# Side-chain substitutions in a minibinder for an Asgard C_GCAxxG_C_C family protein

The target is a C_GCAxxG_C_C family protein from the Asgard group, or possibly one domain of it: METDGELSFNCAESVIIKTRRDLQLDEIDTSCMQVASVLGGGIAGSGRVCGAVTGGVMCLGVLLGTTGTEIPAEFNRKRNQARNIIGRFLEDFATAWGTTTCRYLRAMDKGKREPAGTQRGEKNEGEFHCEEYVQWVFEWLKDYLNQ

The starting binder has 73 residues: SRRSLREKEAELERIFRQLERLYRELRAVQGSPRSESPAGKQRVRRIQAEKARLRRRFVAILMEMDEIRAAQQ

Backbone model:
């Protein structure tokens, strides 16, 4: 029995939803969801940067990014600082998981997503892809905020 | 070359089997109350470190295969 009308969120949307809900980041709004909605499958399904990673970058951007209203010195300072922090996030992710690239992550996770005797991975390509990554990104963000 | 790609595919298969073993081992440890002991936590950290190492090697091989395929176009 299928739940009619239930939404299936990609990994970027999942990070946004979990972070807003569980870390109470009200700055994350519907515009963030609109952006996240096109980042699944490694950016529009292209297999590039993992949706959990781009979702995490979006959260960090909301927390640390510029708005375009700063004076030049402050604009440059904020952007450089945010890029340094996001750089550490990307390095930590790659160290823990081997890469930020969606298609490589999927290749490594093949056995974990397809329990013996099922063909779910073929039918629901992104459904189980990033759950571990979403949780990892969430924990990284939580740890960052508690420092 | 085709031989080089087949050798790399075989290595990926071996690493995949090692990863499957580590995934099962991690499940077993984390499903036990002893996982919260100092020894259990150390065991989880060791398993996670080896998992990360194997995943990095897996990616390196995939990238090498991509380079070979690109050169053949």
């Amino acid at each position: 029995m299928e739940t009619d009308g239930e939404l299936s969120f990609n990994c970027a949307e999942s990070v946004i939803i979990k972070t807003r809900r569980d870390l109470q980041l009200d700055e994350i709004d519907t515009s963030c969801m609109q952006v996240a909605s096109v980042l699944g499958g490694g950016i529009a399904g292209s297999g590039r940067v993992c949706g959990a990673v781009t979702g995490g970058v979006m959260c960090l951007g909301v927390l640390l990014g510029t708005t375009g209203t700063e004076i030049p010195a402050e604009f440059n300072r904020k952007r450089n600082q945010a890029r340094n922090i996001i750089g550490r996030f990307l390095e930590d992710f790659a160290t823990a998981w081997g890469t930020t690239t969606c298609r490589y992550l999927r290749a490594m996770d093949k056995g974990k997503r397809e329990p013996a005797g099922t063909q779910r991975g073929e039918k629901n390509e992104g459904e189980f892809h990033c759950e571990e990554y979403v949780q990892w990104v969430f924990e990284w963000l939580k740890d960052y905020l508690n420092q | 070359s085709r031989r080089s790609l087949r050798e790399k595919e075989a290595e990926l298969e071996r690493i995949f089997r090692q990863l499957e073993r580590l995934y099962r081992e991690l499940r077993a440890v984390q499903g036990s109350p002893r996982s919260e002991s100092p020894a259990g936590k150390q065991r989880v950290r060791r398993i996670q470190a080896e998992k990360a190492r194997l995943r990095r090697r897996f990616v390196a091989i995939l990238m090498e295969m991509d380079e070979i395929r690109a050169a053949q176009q």

All structures and outcomes here come from computational prediction, and none has been tested experimentally.

## The site

The binder's second helix lies along the target's surface from Thr95 to Asp109, which mixes the hydrophobic Trp97, Tyr104 and Met108 with the charged Arg103 and Asp109. Its first helix touches a neighboring target loop at Gly111 and Lys112. Each variant is built on, and compared with, the best design so far, called the baseline.

## Phe58Tyr and Met63Lys

In the binder's second helix, Phe58 packs against the target's Met108, and Met63 against its Tyr104. Grafting Phe58Tyr and Met63Lys onto the starting design improves its predicted grip on the target, and this variant becomes the baseline.

Both new residues keep the same partners. Tyrosine retains the ring and lysine a long aliphatic stem, so the added polar tips may suit the interface's edge. Neither substitution can be credited separately.

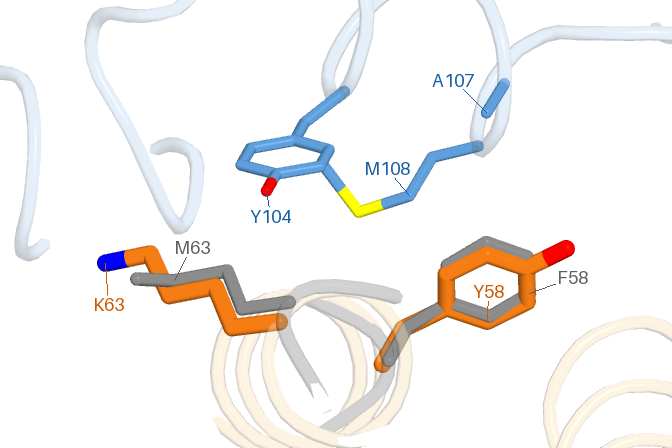
Phe58Tyr and Met63Lys near the target's Tyr104, Ala107 and Met108, with old side chains gray, new ones orange and target residues blue. Each close-up shows one of several predicted models, with close polar atoms joined by dashes; only those that persist from model to model count as bonds in the text.

## Leu19Lys

Leu19, in the binder's first helix, has no consistent contact with the target. Predicted engagement of the target by the Leu19Lys variant wanes sharply, and no reliable bound arrangement emerges.

Target contacts cannot explain this. Leucine may help pack the binder's helices together, a job poorly suited to a charged residue.

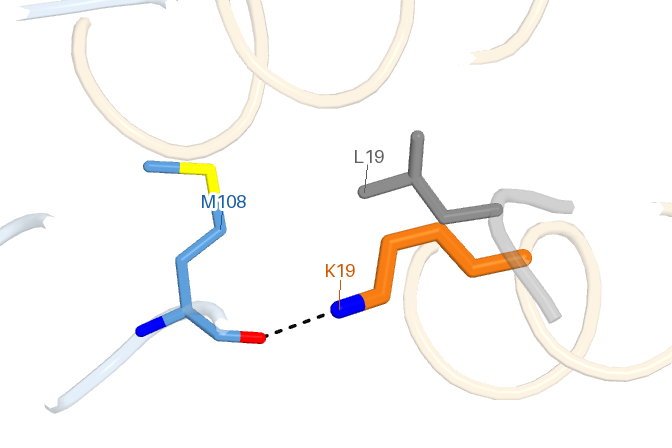
Leu19Lys shown with the target's Met108.

## Lys63Leu and Asp66Gln

The binder's Lys63 rests on the target's Tyr104, while Asp66 hydrogen-bonds to that tyrosine and forms a salt bridge with the target's Arg103. In the variant with Lys63Leu and Asp66Gln, the modelled interaction is weakened.

Leu63 still packs on Tyr104 and Gln66 keeps the hydrogen bond, but neutral glutamine cannot form the salt bridge. That loss is a plausible cause, though the leucine may contribute.

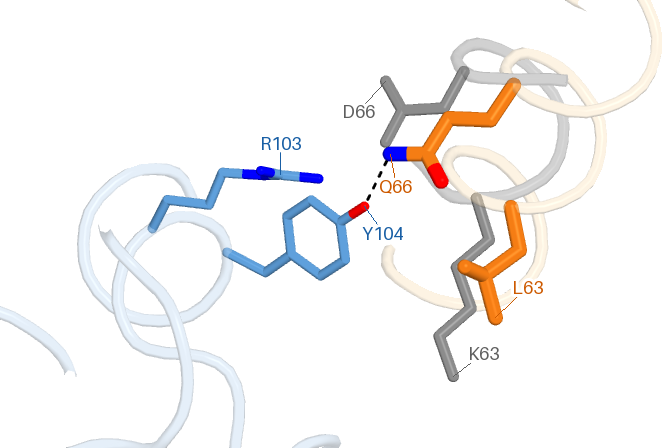
Lys63Leu and Asp66Gln beside the target's Arg103 and Tyr104.

## Leu62Asp and Asp66Tyr

Consider Leu62Asp with Asp66Tyr. The binder's Leu62 packs on the target's Tyr104, one helical turn from where Asp66 engages Tyr104 and Arg103. The pair greatly hurts predicted binding, leaving the binder's placement uncertain.

One substitution puts charge into a hydrophobic contact, and the other replaces an arginine's acidic partner with a bulky ring. Either could be responsible.

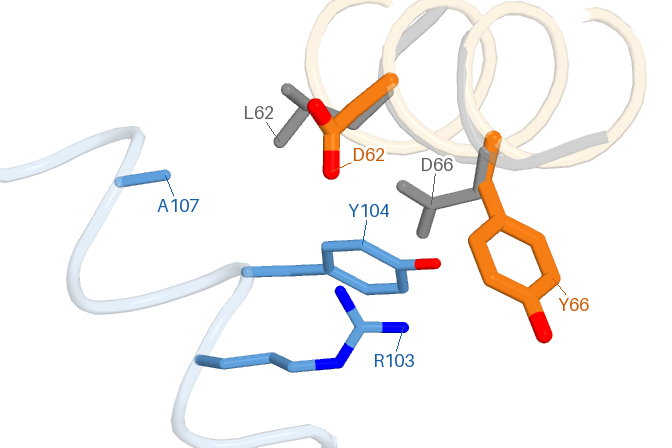
Leu62Asp and Asp66Tyr laid onto the baseline pose, with the target's Arg103, Tyr104 and Ala107.

## Arg56Val and Tyr58Phe

The binder's Arg56 hydrogen-bonds to the backbone of the target's Thr95 and packs on Gly98, while Tyr58 lies against Met108. Introducing Arg56Val and Tyr58Phe greatly loosens the computed grip.

Val56 only grazes Gly98, whereas Phe58 packs on both Ala107 and Met108. Suspicion falls on valine, which is short, branched and less comfortable in a helix, but the lost tyrosine hydroxyl may also matter.

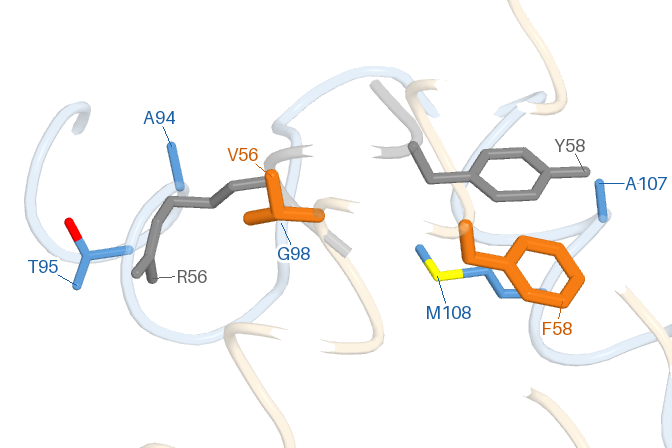
Arg56Val and Tyr58Phe with the target's Thr95, Gly98, Ala107 and Met108.

## Arg55Gly

Arg55, in the binder's second helix, packs on the target's Trp97 and Met108, hydrogen-bonds to the Trp97 backbone and to Tyr133, and forms a salt bridge with Asp109. It also sits near the like-charged Lys112. With Arg55Gly, predicted engagement falls steeply, and no dependable pose is found.

Removing the side chain presumably costs this whole network, and glycine may also loosen the helix.

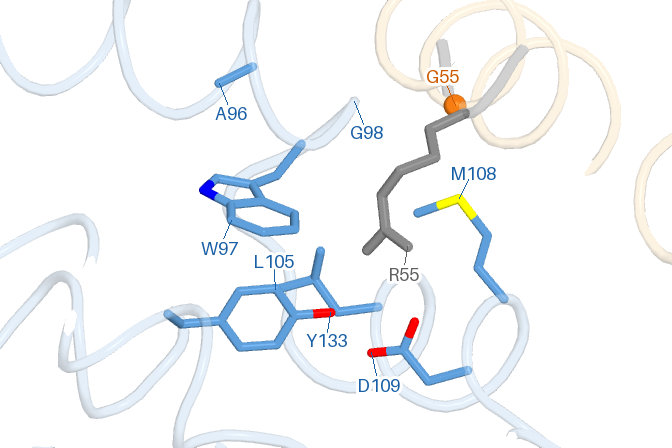
Arg55Gly laid onto the baseline pose, among the target's Trp97, Met108, Asp109 and Tyr133.

## Glu20Lys and Lys63Leu

Glu20, in the binder's first helix, just brushes the target's Gly111, and Lys63 packs on Tyr104. In the variant combining Glu20Lys and Lys63Leu, the predicted interaction is weaker.

Lys20 packs on Gly111, but Leu63 has no lasting target contact, and the binder's Asp66 loses its salt bridge to Arg103. Both Leu63 variants lack that bridge and fare worse, although neither isolates the leucine.

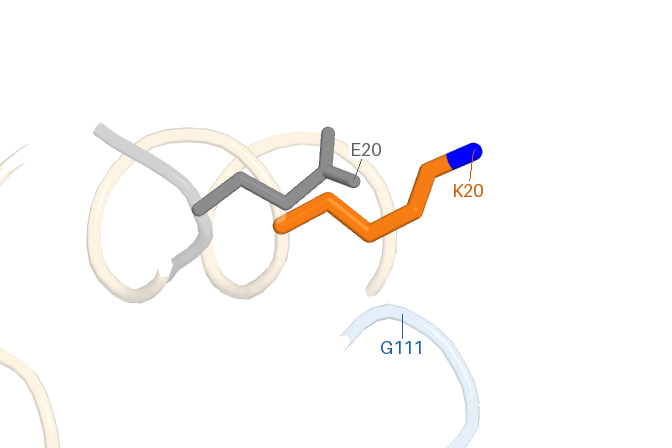
Glu20Lys beside the target's Gly111.

## Arg55Ala

Now take Arg55Ala, which replaces the binder arginine touching the target's Trp97, Met108, Asp109 and Tyr133. It severely hurts computed binding, and the complex has no trustworthy pose.

Alanine favors helices, so backbone flexibility is unlikely to be the whole explanation for the glycine result. The arginine side chain itself appears necessary.

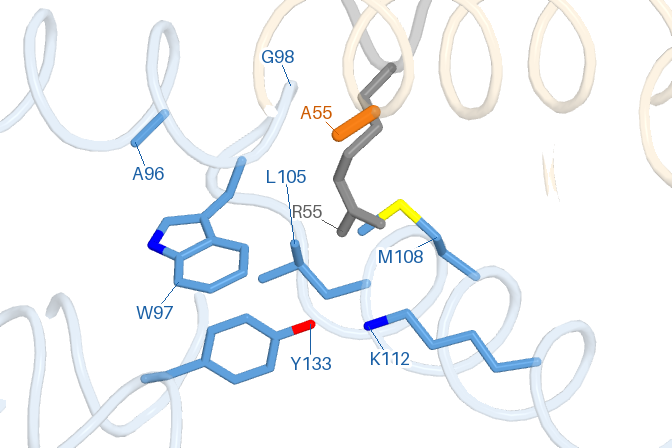
Arg55Ala with the target's Trp97, Met108, Lys112 and Tyr133.

## Arg69Glu

Arg69, near the end of the binder's second helix, makes no persistent target contact. Grafting Arg69Glu onto the baseline greatly improves its predicted grip, and the substitution is carried forward.

Glu69 forms a salt bridge with Arg113 in the target's loop. The binder's Asp66 now pairs with Arg113 too, while Leu62 and Met65 pack against it. Reversing the charge probably turns an unwelcoming patch into a cradle for this arginine, with acids at its tip and hydrophobic residues along its stem.

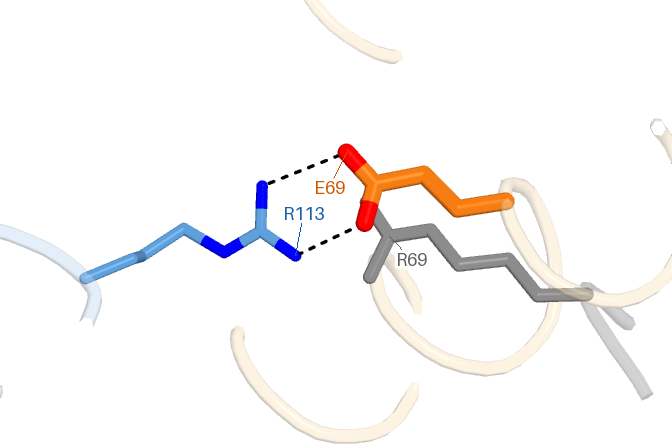
Arg69Glu with the target's Arg113.

## Asp66Gln

The binder's Asp66 now bridges the target's Arg103 and Arg113 while hydrogen-bonding to Tyr104. Modelled engagement by the Asp66Gln variant drops sharply, with no convincing bound pose.

This time the glutamine is tested alone. Being polar is evidently not enough here, most likely because two neighboring arginines call for a negative charge.

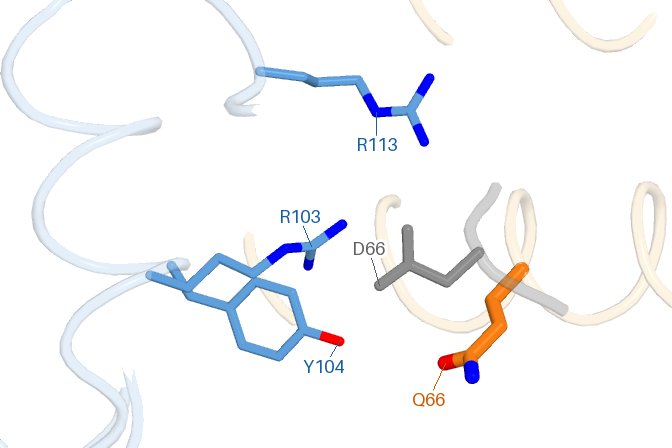
Asp66Gln laid onto the baseline pose, with the target's Arg103, Tyr104 and Arg113.

## Arg55Thr and Glu69Asp

The binder's Arg55 holds its network around the target's Trp97 and Asp109, and Glu69 pairs with Arg113. In the variant with Arg55Thr and Glu69Asp, the predicted interaction is greatly weakened.

Asp69 keeps its salt bridge. Thr55 packs on Trp97 and Met108 but makes none of arginine's polar contacts, so it is the likelier cause. Elsewhere, the binder's Ala52 and Val59 lose contact with Ala96 and Met108, respectively, and a new bridge from its Lys51 to the target's Glu132 does not compensate.

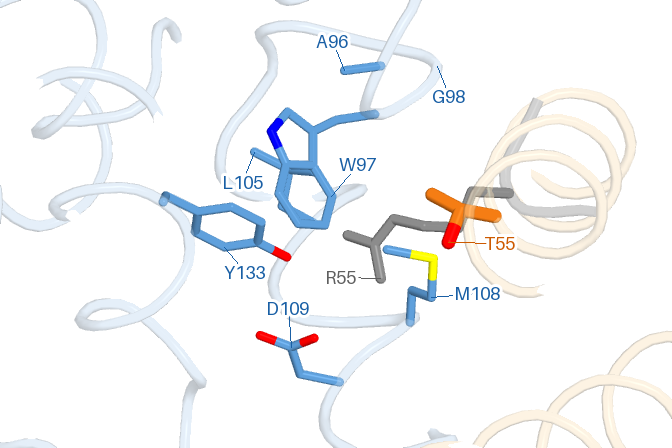
Arg55Thr among the target's Trp97, Met108, Asp109 and Tyr133.

## Phe16Leu and Tyr23Trp

Turn to Phe16Leu and Tyr23Trp, both in the binder's first helix. In this baseline, Phe16 packs on the target's Lys110 and Gly111, and Tyr23 on His129 and Glu132. Together the substitutions badly hurt predicted binding.

Leu16 only skims Met108 and Gly111, and Trp23 finds no stable target contact. Leucine may be too small and tryptophan too large, but their effects cannot be separated.

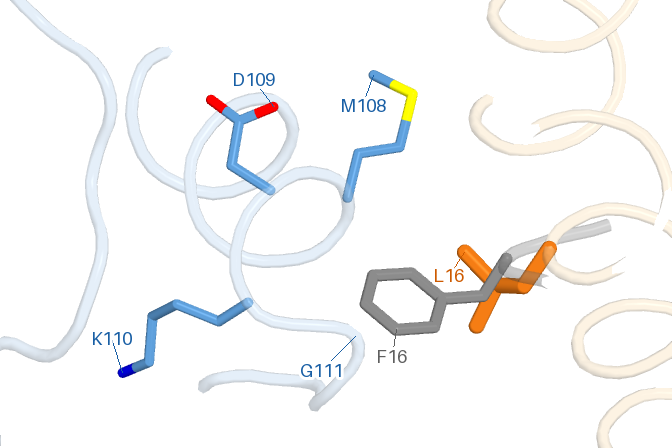
Phe16Leu beside the target's Met108, Asp109, Lys110 and Gly111.

## Arg55Lys

Arg55Lys keeps the positive charge at the binder position that contacts the target's Trp97, Met108, Asp109 and Tyr133. Making this substitution greatly loosens the modelled grip.

Lys55 preserves the packing on Trp97 and Met108 but loses both hydrogen bonds and the salt bridge. Arginine's flat guanidinium group can address several partners at once, and lysine's shorter reach and single amino group apparently cannot.

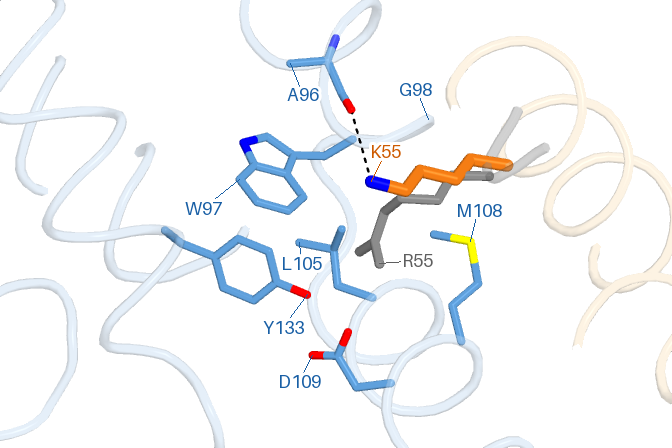
Arg55Lys with the target's Trp97, Met108, Asp109 and Tyr133.

## Gln30Lys and Lys51Arg

Gln30, in the binder's first helix, has no regular target contact, and Lys51, in the second, lightly touches the target's Trp97. With Gln30Lys and Lys51Arg, predicted engagement intensifies, and both substitutions enter the baseline.

Arg51 forms a salt bridge with the target's Glu132, while Lys30 makes no steady contact. The bridge is the more visible explanation, but an indirect contribution from Lys30 remains possible.

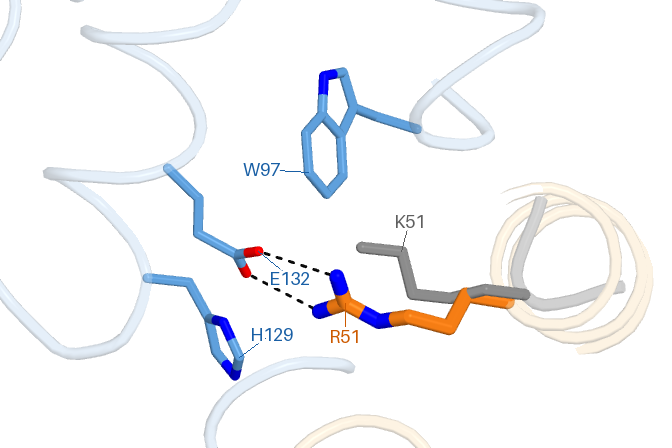
Lys51Arg near the target's Trp97, His129 and Glu132.

## Glu20Asp

The binder's Glu20 now makes only glancing contact with the target's Asp109 and Phe128. In the Glu20Asp variant, the computed interaction is roughly preserved, and the baseline keeps glutamate.

The shorter Asp20 has no sustained target contact, which suggests that those light touches contribute little.

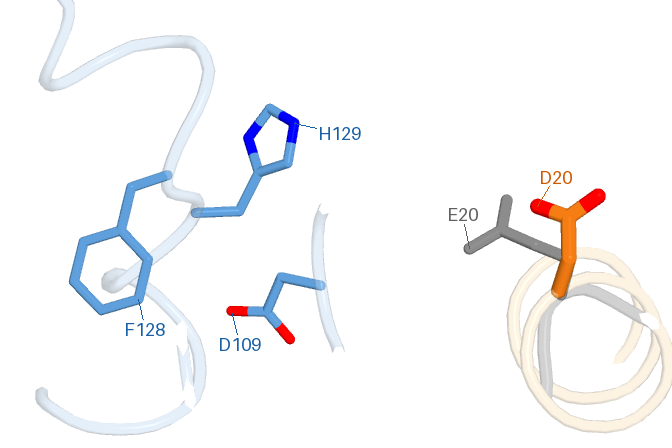
Glu20Asp with the target's Asp109, Phe128 and His129.

## Arg56Lys and Lys63Tyr

Consider Arg56Lys with Lys63Tyr. The binder's Arg56 hydrogen-bonds to the target's Thr95 backbone, and Lys63 packs on Tyr104. The pair hardly changes predicted binding and is not adopted.

Lys56 just reaches Gly98, Tyr63 only brushes Tyr104, and the binder's Asp66 gains packing on Tyr104. Unless these effects offset one another, neither the Thr95 hydrogen bond nor a charge at 63 is essential. The earlier Val56 result therefore probably reflects more than a lost hydrogen bond.

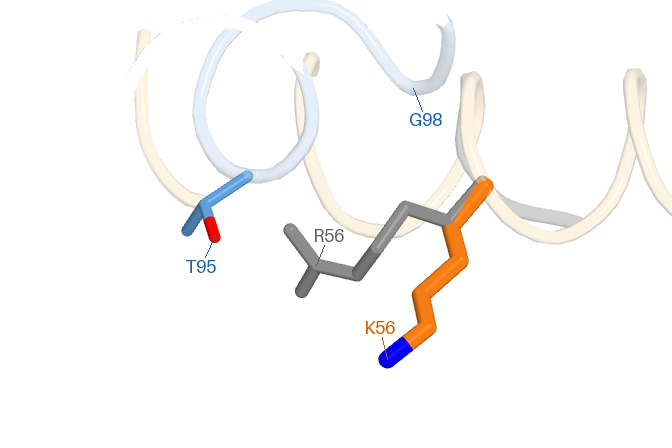
Arg56Lys beside the target's Thr95 and Gly98.

## Leu12Phe

Leu12, in the binder's first helix, packs on the target's Arg113. Grafting Leu12Phe onto the baseline loosens its predicted grip.

Phe12 touches Gly111 and Lys112 as well as Arg113. The binder's Leu62 gains contact with Ala107, but Val59 loses Tyr104. The larger ring may nudge the second helix out of position, so broader contact need not mean a better fit.

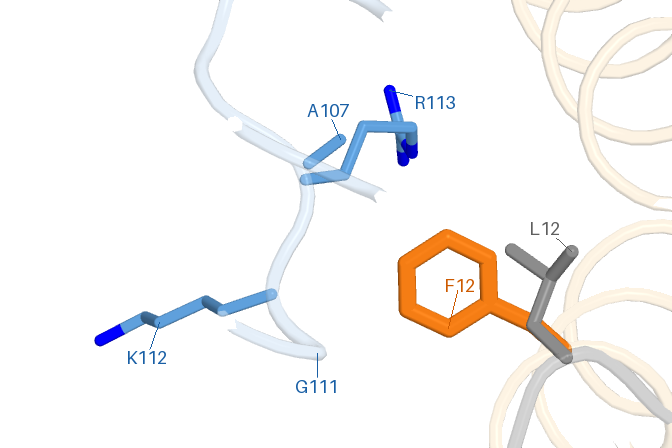
Leu12Phe with the target's Ala107, Gly111, Lys112 and Arg113.

## The resulting design

The best design carries Gln30Lys, Lys51Arg, Phe58Tyr, Met63Lys and Arg69Glu: SRRSLREKEAELERIFRQLERLYRELRAVKGSPRSESPAGKQRVRRIQAERARLRRRYVAILKEMDEIEAAQQ

Its interface is confidently modelled, and it is predicted to bind far better than the starting design.

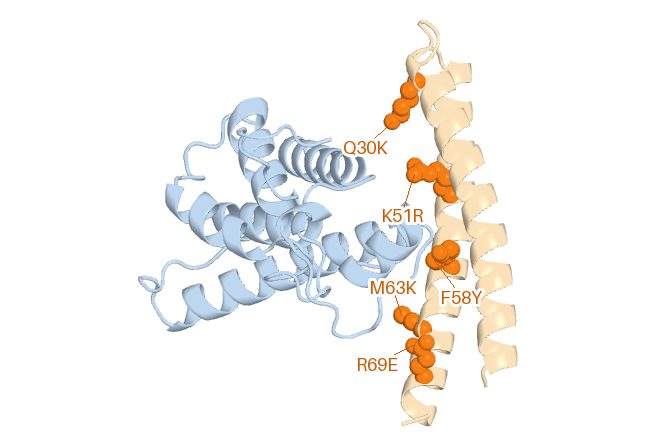
The final complex, with the target pale blue, the binder pale orange and side chains that differ from the start as orange spheres.

## What this target wants from a binder

The predictions favor a second helix with two charged anchors. One is arginine at binder position 55, reaching the target's Trp97, Asp109 and Tyr133; glycine, alanine and even lysine fail to replace it. The other is Asp66 with Glu69, facing the target's Arg103 and Arg113. Arginine at 51 adds a bridge to Glu132, although its benefit is seen only together with Lys30.

Between the anchors, the favored design covers the target's Tyr104 and Met108 with Tyr58, Val59 and Leu62. On the first helix it keeps Leu12, Phe16 and Tyr23 against the target, with Leu19 probably supporting the fold. Position 20 accepts either acid, and positions 56 and 63 allow some variation, though the variants containing Val56 or Leu63 fare worse.

The predictions argue against neutralizing position 66, leaving a positive charge at 69, putting lysine at 19, or enlarging Leu12 to phenylalanine merely to touch more of the target.